The target, putative segregation and condensation protein B from Methanococcales: MKNLIGINPNQRLVAITRMYRDIAEIIDIEDYDVVNPYNNKLKERYDLLIISKGYKERVEKLNPYPIFEIKSATFNDLIDSMENLIKLNIGDKNKIKNYNETINIAQNRIKSMKYNNTIKLNSNSTFIKKIIIDLGLTLSDDGITIIPDYMANKCDINDNKDIVILKTHNYDLNTLERIENRYLQIINSINSL

The starting design, a 63-residue minibinder: MTKKEFKEMYELHNKAVGSIEPEVKKVWEKNKGKSEEERYKELGKFFFKKAVKNKDKLDAFFL

The two are predicted to dock like this:
């Protein structure tokens, strides 16, 4: 049983997935649990589940609680998600505004980097396509293919210069750092050509 | 695949698609008698097949 001092009839019980725990701390969501609701019925009930975008229907079947989906493929996706948390009165409004400023600073830093923007890219992954478009780059079927690491077949012949593997998952990075890192990997790959 | 890569892929798939421990153990034991390097290579093939099947679920963690 959770700390009863933190449970008040008028206070919402919030759960968030581990991937976004850093957000809960940064924006000061009071009294939240870290949960894995994707394939498990949760032992506790919640007034709000905060999860990754695209999973609402699946999660609702097992855990019929109100759901907020975070978008975080691009910097603007994350800012938009934070603005929507303000509308739901989740977290500290001033801390959310400060976090959005931090996100904007990171975005401006990335967008100020020089890279050959005539390079054609491709991907088999929707979130990578969103990043390519946000960098102002051309998607083309004959472009250099960027593949997420979980879709890479490492049984291939070495030195395939038409394929770039994007490392997508790193527990040492927080949400904003993961976004930055994915953008940087793409930029650095272009600059290595 | 390396041991670190295995841990990362295992955690990703467990979150995205549910418990995969029985399937992973089956692949590991099926390749008993091979080198550790070859056993991880076979796990890499397994994860690739699972990823192809579950691409939308895996991608969603990064949308």
């Amino acid at each position: 049983m959770k700390n009863l001092i933190g449970i008040n009839p008028n206070q919402r019980l919030v759960a968030i997935t581990r991937m976004y725990r850093d957000i809960a701390e940064i924006i000061d969501i009071e009294d939240y649990d870290v949960v894995n609701p994707y394939n498990n019925k949760l032992k506790e009930r919640y007034d709000l589940l905060i999860i990754s975008k695209g999973y609402k229907e699946r999660v609702e079947k097992l855990n019929p609680y109100p759901i907020f989906e975070i978008k975080s493929a691009t910097f603007n996706d994350l800012i938009d998600s934070m603005e929507n948390l303000i509308k739901l009165n989740i977290g500290d409004k001033n801390k959310i505004k400060n976090y959005n400023e931090t996100i904007n600073i990171a975005q401006n830093r990335i967008k100020s980097m020089k890279y050959n923007n005539t390079i054609k890219l491709n991907s088999n992954s929707t979130f990578i396509k969103k990043i390519i478009i946000d960098l102002g780059l051309t998607l083309s079927d004959d472009g250099i293919t960027i593949i997420p690491d979980y879709m890479a077949n490492k049984c291939d012949i070495n030195d395939n210069k038409d394929i770039v593997i994007l490392k997508t998952h790193n527990y040492d990075l927080n949400t904003l750092e993961r976004i930055e890192n994915r953008y940087l990997q793409i930029i650095n790959s272009i600059n290595s050509l | 695949m390396t041991k670190k890569e295995f841990k990362e892929m295992y955690e990703l798939h467990n979150k995205a698609v549910g418990s995969i421990e029985p399937e992973v153990k089956k692949v590991w034991e099926k390749n008993k008698g091979k080198s550790e390097e070859e056993r991880y290579k076979e796990l890499g093939k397994f994860f690739f097949k699972k990823a192809v099947k579950n691409k939308d679920k895996l991608d969603a963690f990064f949308l």

At the site, binder Met9, Leu12, Leu58 and Phe62 initially gathered around target Tyr150. Glu8 and Glu11 on the binder's first helix formed salt bridges with target Lys167 and Arg18, respectively. The third helix lay along target Met151 to Asn153, and the C-terminal tail reached target Tyr55, Thr126 and Phe127. All structures and binding changes here were computed, not measured.

In the first trial, our model estimated that F48Y boosted binding. On the third helix, binder Phe48 had rested against target Met151, Ala152 and Asn153, and tyrosine kept the same partners. Its hydroxyl may suit this partly polar patch, though no new hydrogen bond appeared to explain the gain. This variant became the parent sequence, the best design so far and the base for further edits.

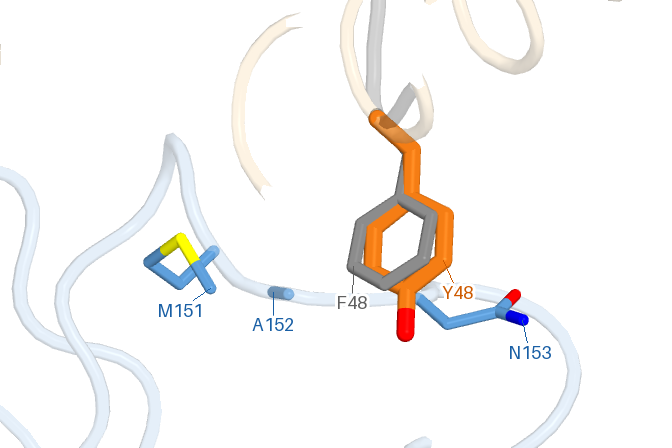
F48Y beside target Met151, Ala152 and Asn153, with the old side chain in gray, the new one in orange and target residues in blue. In every panel, a dashed line is a polar contact in that particular model; some don't hold up in repeat predictions, and the text doesn't count them.

The predicted effect of F62M was weaker binding. In the binder's tail, Phe62 had contacted target Phe127, Tyr150, Thr168, His169 and Arg182, whereas methionine reached only Phe127 and His169. A slim, flexible chain probably could not replace the broad face of the ring, and phenylalanine stayed.

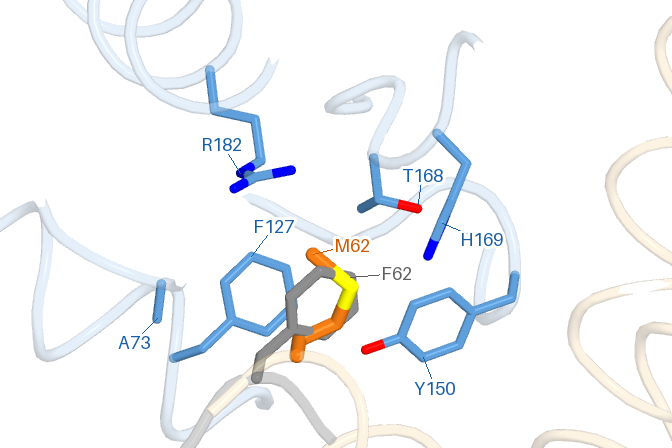
F62M among target Phe127, Tyr150, Thr168, His169 and Arg182.

Under L12D+K15F+F61S+L63E, predicted affinity moved downward. Binder Leu12 had contacted target Tyr150 and His169, while binder Lys15 lay against target Tyr38 and Tyr55. In the tail, Phe61 had met target Tyr55 and His169, and Leu63 target Thr126. The variant could not be placed reliably and was dropped. Making three hydrophobic side chains polar or charged plausibly cost packing, but no single edit could be blamed.

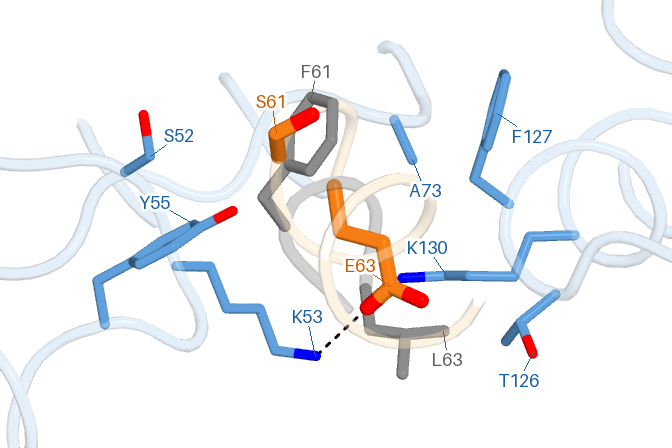
L63E and F61S with target Tyr55, Thr126, Phe127 and Lys130.

Our model estimated that A51R greatly diminished binding. Ala51, on the binder's third helix, had only grazed target Tyr150 and Met151, and the arginine variant gave no dependable structure of the complex. Light contact need not mean spare room, and a long, charged side chain may simply not have fitted. Alanine was retained.

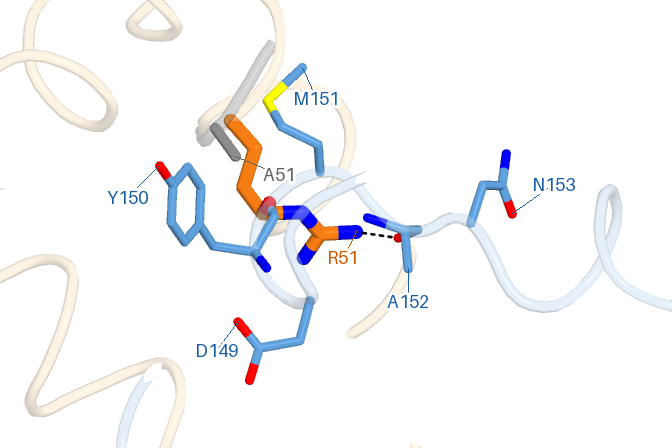
A51R beside the target stretch from Asp149 to Asn153.

With Y48K, binding was expected to get weaker. Binder Tyr48 had covered target Met151, Ala152 and Asn153, but where lysine would sit was uncertain. Since both phenylalanine and tyrosine had settled on this patch, an aromatic face seemed to suit it better than a flexible cation. The parent sequence kept its tyrosine.

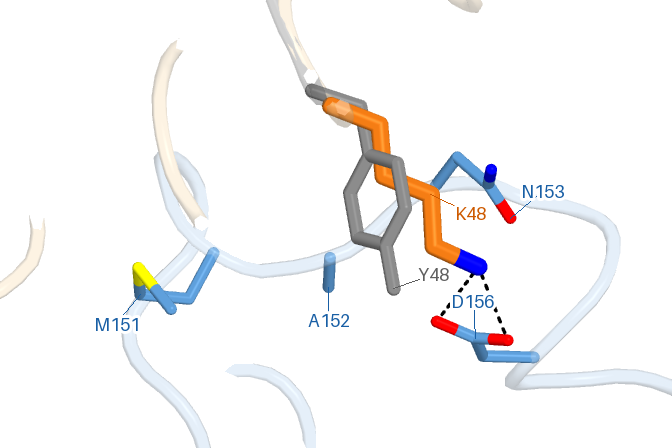
Y48K with target Met151, Ala152, Asn153 and Asp156.

Under E11Y+K15V+G18L+K55H, modelled affinity fell steeply. The edits removed binder Glu11, which had paired with target Arg18, and binder Lys15 and Lys55, which had hydrogen-bonded to target Ser52 and the target Asn124 backbone, respectively. They also added bulk at Gly18, in a binder loop near target Asn39 and Arg58. No trustworthy binding mode emerged, the possible causes could not be separated, and the set was discarded.

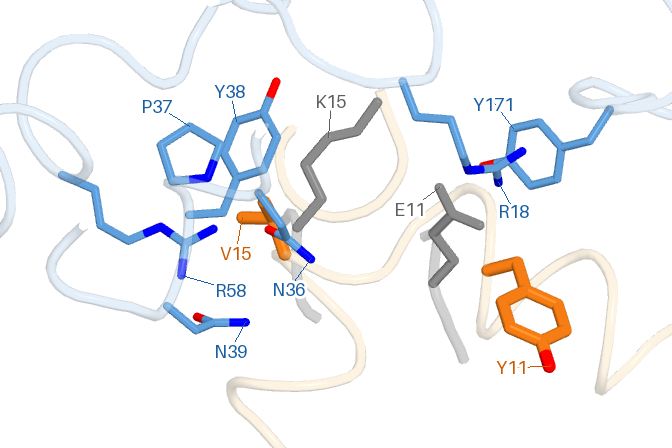
K15V and E11Y laid onto the earlier design's pose, with target Arg18, Tyr38, Arg58 and Tyr171.

Our model estimated that E8R+G18K sharply reduced binding, so neither edit was kept. Binder Glu8 had formed a salt bridge with target Lys167 and leaned on target Tyr171, while binder Gly18 made only glancing contact. Reversing the charge beside a lysine could cause repulsion, and replacing glycine could strain the loop. With the variant's placement unresolved, both ideas remained inferences.

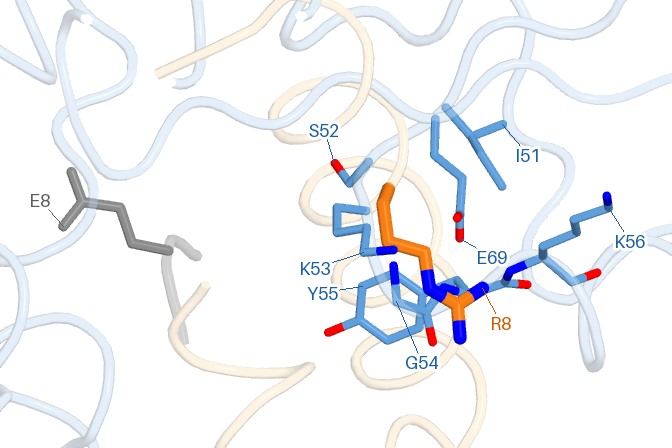
E8R laid onto the earlier design's pose, with target Ile51 to Lys56 and Glu69.

The predicted effect of A51V+K55Q was much weaker binding. Both positions lay on the binder's third helix near target Met151, and binder Lys55 had also bonded to the backbone of target Asn124. The new contacts could not be established. Branched valine might have crowded the alanine's space, or glutamine might have lacked lysine's reach. The parent sequence stood.

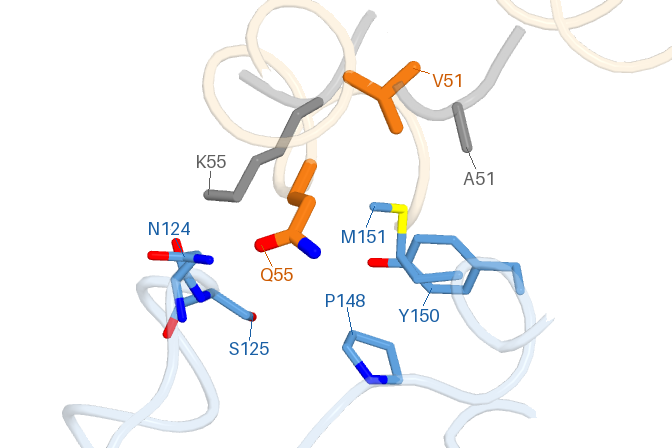
K55Q and A51V near target Asn124, Tyr150 and Met151.

Under K4H+G18W, computed affinity dropped a long way, and the pair was set aside. Lys4, early in the binder's first helix, had formed a salt bridge with target Asp172, despite sitting near the like-charged target Lys167. Mostly neutral histidine would probably weaken that bridge. As with leucine and lysine at binder position 18, the tryptophan variant found no convincing placement. That suggested a preference for glycine, although it was never replaced alone.

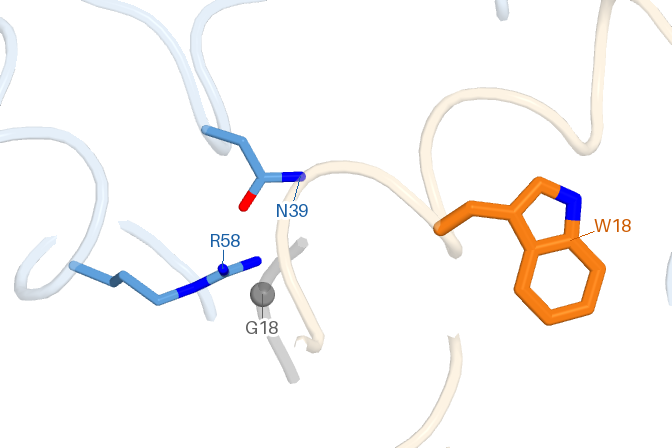
G18W laid onto the earlier design's pose, beside target Asn39 and Arg58.

Our model estimated that A60M+F61L greatly boosted binding. At the end of the third helix, binder Ala60 had just brushed target Lys53 and Gly54, whereas the longer methionine lay against target Gly54 and Tyr55. Binder position 61 switched from target Tyr55 and His169 to Tyr150. Hydrogen bonds appeared from binder Glu11 to target Tyr171 and from binder Asp59 to target Thr126, while those from binder Lys55 and Lys57 were lost. The gain may have come from reseating this whole end, and both edits entered the parent sequence.

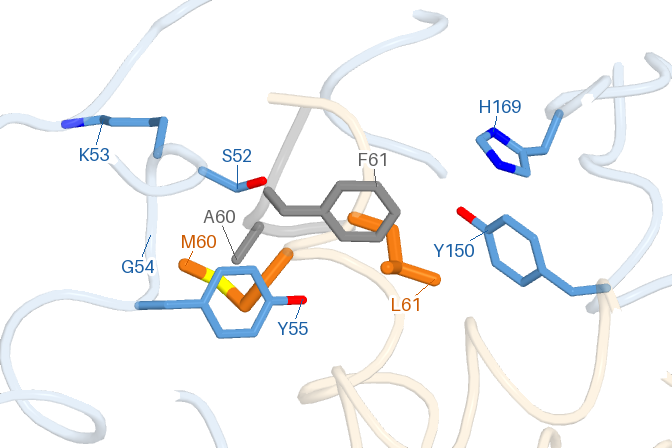
F61L and A60M with target Gly54, Tyr55, Tyr150 and His169.

With L12V+K15T+V52I+M60K, the expected result was stronger binding. Binder Val12 touched target His169 as well as Tyr150. Binder Thr15 kept the contacts with target Tyr38, Tyr55 and Arg58 but lost the bond to Ser52. Binder Ile52 and Lys60 only skimmed target Met151 and Thr126, respectively, so the methionine's packing was gone. Elsewhere, binder Asn14 gained hydrogen bonds to target Asn36 and Asn39, and binder Ser19 a backbone bond to that same Asn39. Smaller side chains perhaps let the first helix settle closer. All four edits were carried forward.

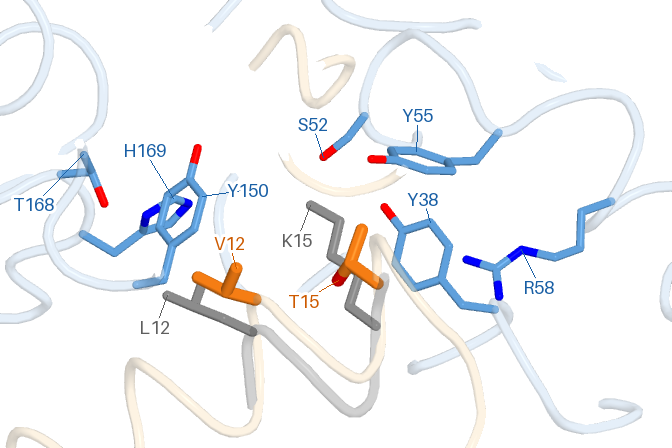
K15T and L12V with target Tyr38, Tyr55, Arg58, Tyr150 and His169.

Under S19H+L63T, predicted affinity declined. The binder's terminal Leu63 had nestled against target Phe127, His169 and Arg182, with backbone hydrogen bonds to target Tyr20 and Ser72. The smaller, more polar threonine touched only target Thr126. In the binder loop, His19 still met target Asn39 but lacked serine's backbone bond. Either loss could have mattered, and neither edit was adopted.

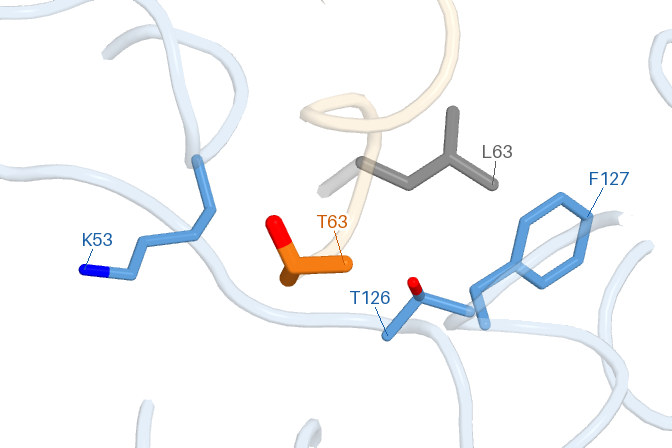
L63T with target Lys53, Thr126 and Phe127, the old binder laid onto the new pose.

Our model estimated that N14V+D59I severely diminished binding. Binder Asn14 had bonded to target Asn36 and Asn39, while binder Asp59 sat against target Asn124 and made backbone bonds to target Thr126. The variant's position was too uncertain to interpret, but hydrocarbon side chains probably made poor partners for these polar patches. The parent sequence was unchanged.

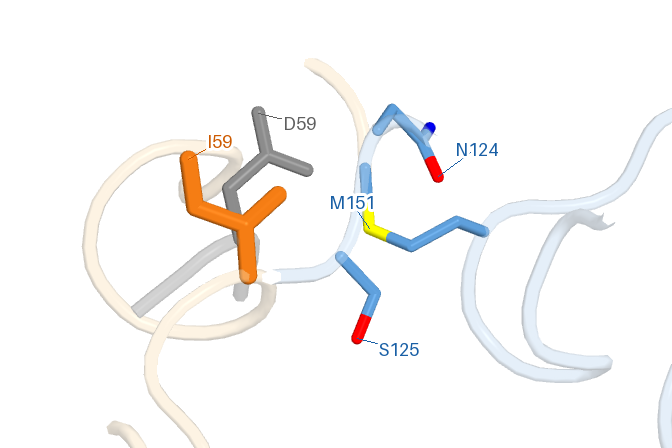
D59I near target Asn124, Ser125 and Met151.

For V12L, a return to the starting residue, the predicted effect was far weaker binding. Leucine kept the contact with target Tyr150 but lost His169. Along the same helix, binder Lys4, Glu8 and Asn14 lost hydrogen bonds to target Asn170, Tyr171 and Asn36, respectively, although some earlier contacts returned elsewhere. Leucine had been accommodated before, but in this background its extra carbon apparently shifted the helix. Valine stayed.

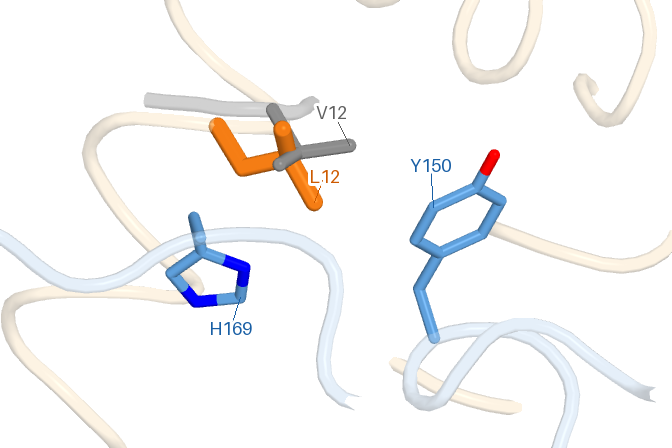
V12L beside target Tyr150 and His169.

Under S19N, modelled affinity hardly moved. In the binder loop, asparagine reproduced serine's packing and backbone hydrogen bond with target Asn39, as might be expected for a bond that needs no particular side chain. A new contact between binder Leu63 and target Met19 brought no clear benefit, and serine was kept.

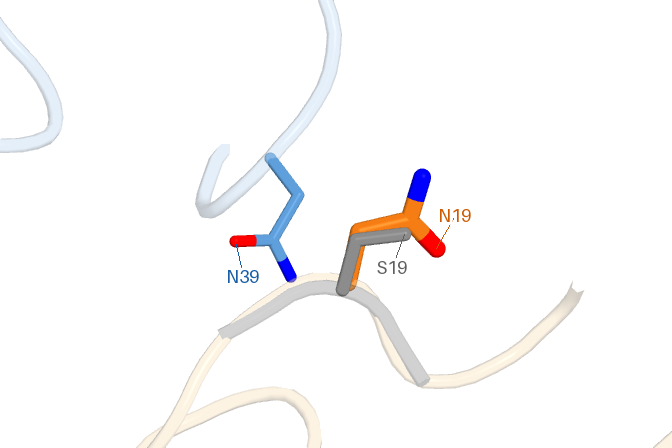
S19N beside target Asn39.

Our model estimated that V12L+T15N cut binding substantially. Binder Asn15 gained a hydrogen bond to target Asn36 but gave up threonine's packing against target Tyr55. Binder Leu12 retained both target Tyr150 and His169 this time, yet the same hydrogen bonds from binder Lys4, Glu8 and Asn14 vanished. That pointed to disturbance of the helix, more than loss of the histidine contact, as leucine's cost. The pair was rejected.

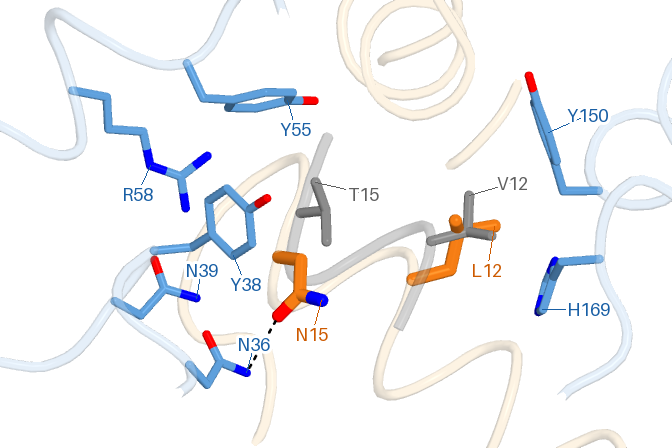
T15N and V12L with target Asn36, Tyr38, Tyr55, Tyr150 and His169.

With E11N+A51V, binding was expected to get much weaker. Binder Asn11 still lay against target Tyr171 but, being neutral, could not keep glutamate's salt bridge to target Arg18. Binder Val51 touched target Met151 as alanine had, while binder Asn14 lost hydrogen bonds to target Asn36 and Asn39. The missing charge, the added bulk or both could have been responsible, and neither edit went forward.

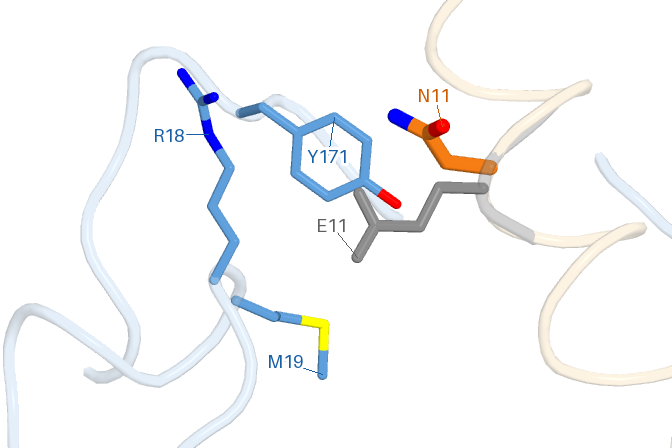
E11N with target Arg18, Met19 and Tyr171.

Under E8D+K60R+L61A+L63K, computed affinity moved downward. The shorter binder Asp8 kept its contacts with target His169 and Tyr171 but lost the salt bridge to Lys167. Binder Arg60 gained a bond to the target Gly54 backbone, while binder Ala61 scarcely reached target Phe127. Binder Lys63 exchanged leucine's contacts, including target Phe127, His169 and Arg182, for target Thr126 and Lys130. The lost packing and charge pairing presumably outweighed the gains, and the parent sequence stood.

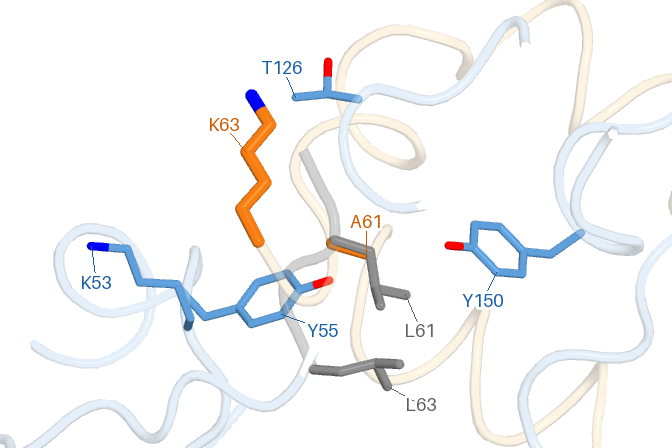
L63K and L61A with target Lys53, Tyr55, Thr126 and Tyr150, the old binder laid onto the new pose.

The best design overall carried L12V+K15T+F48Y+V52I+A60K+F61L and was predicted to bind far better than the start, with a confidently modelled interface.

Its sequence: MTKKEFKEMYEVHNTAVGSIEPEVKKVWEKNKGKSEEERYKELGKFFYKKAIKNKDKLDKLFL

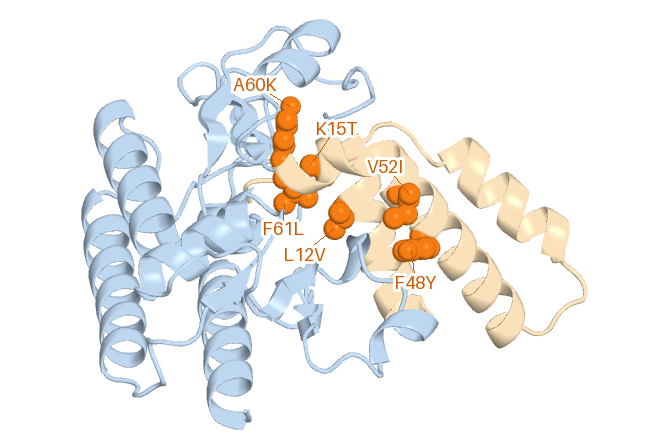
The whole final complex, with the target in pale blue, the binder in pale orange and side chains that differ from the start as orange spheres.

On the binder's first helix, the predictions favored a compact Val12 against target Tyr150 and His169, surrounded by polar partners. Binder Glu8 and Glu11 paired with target Lys167 and Arg18, binder Lys4 with target Asp172, and binder Asn14 with target Asn36 and Asn39, while binder Thr15 lay against target Tyr38 and Tyr55. Of these, only position 12 was tested alone.

On the third helix, they favored an aromatic at binder position 48, preferably tyrosine, beside target Ala152 and Asn153, and a small Ala51 facing target Met151. Binder Met9 and Leu58 also covered target Tyr150 but were never varied. The tail fared best with hydrophobic side chains: Leu61 and Leu63 against target Phe127, and Phe62, which ended up among target Lys53, Lys71, Asp77 and Lys130. Binder position 19 accepted serine or asparagine.

The clearest things to avoid in the binder were leucine at 12 in the final background, lysine at 48, arginine at 51 and methionine at 62. More tentatively, because those edits came in groups, the predictions also disfavored replacing Gly18, removing the first helix's salt bridges, making Asn14 and Asp59 hydrophobic, and putting polar or charged residues at 61 and 63.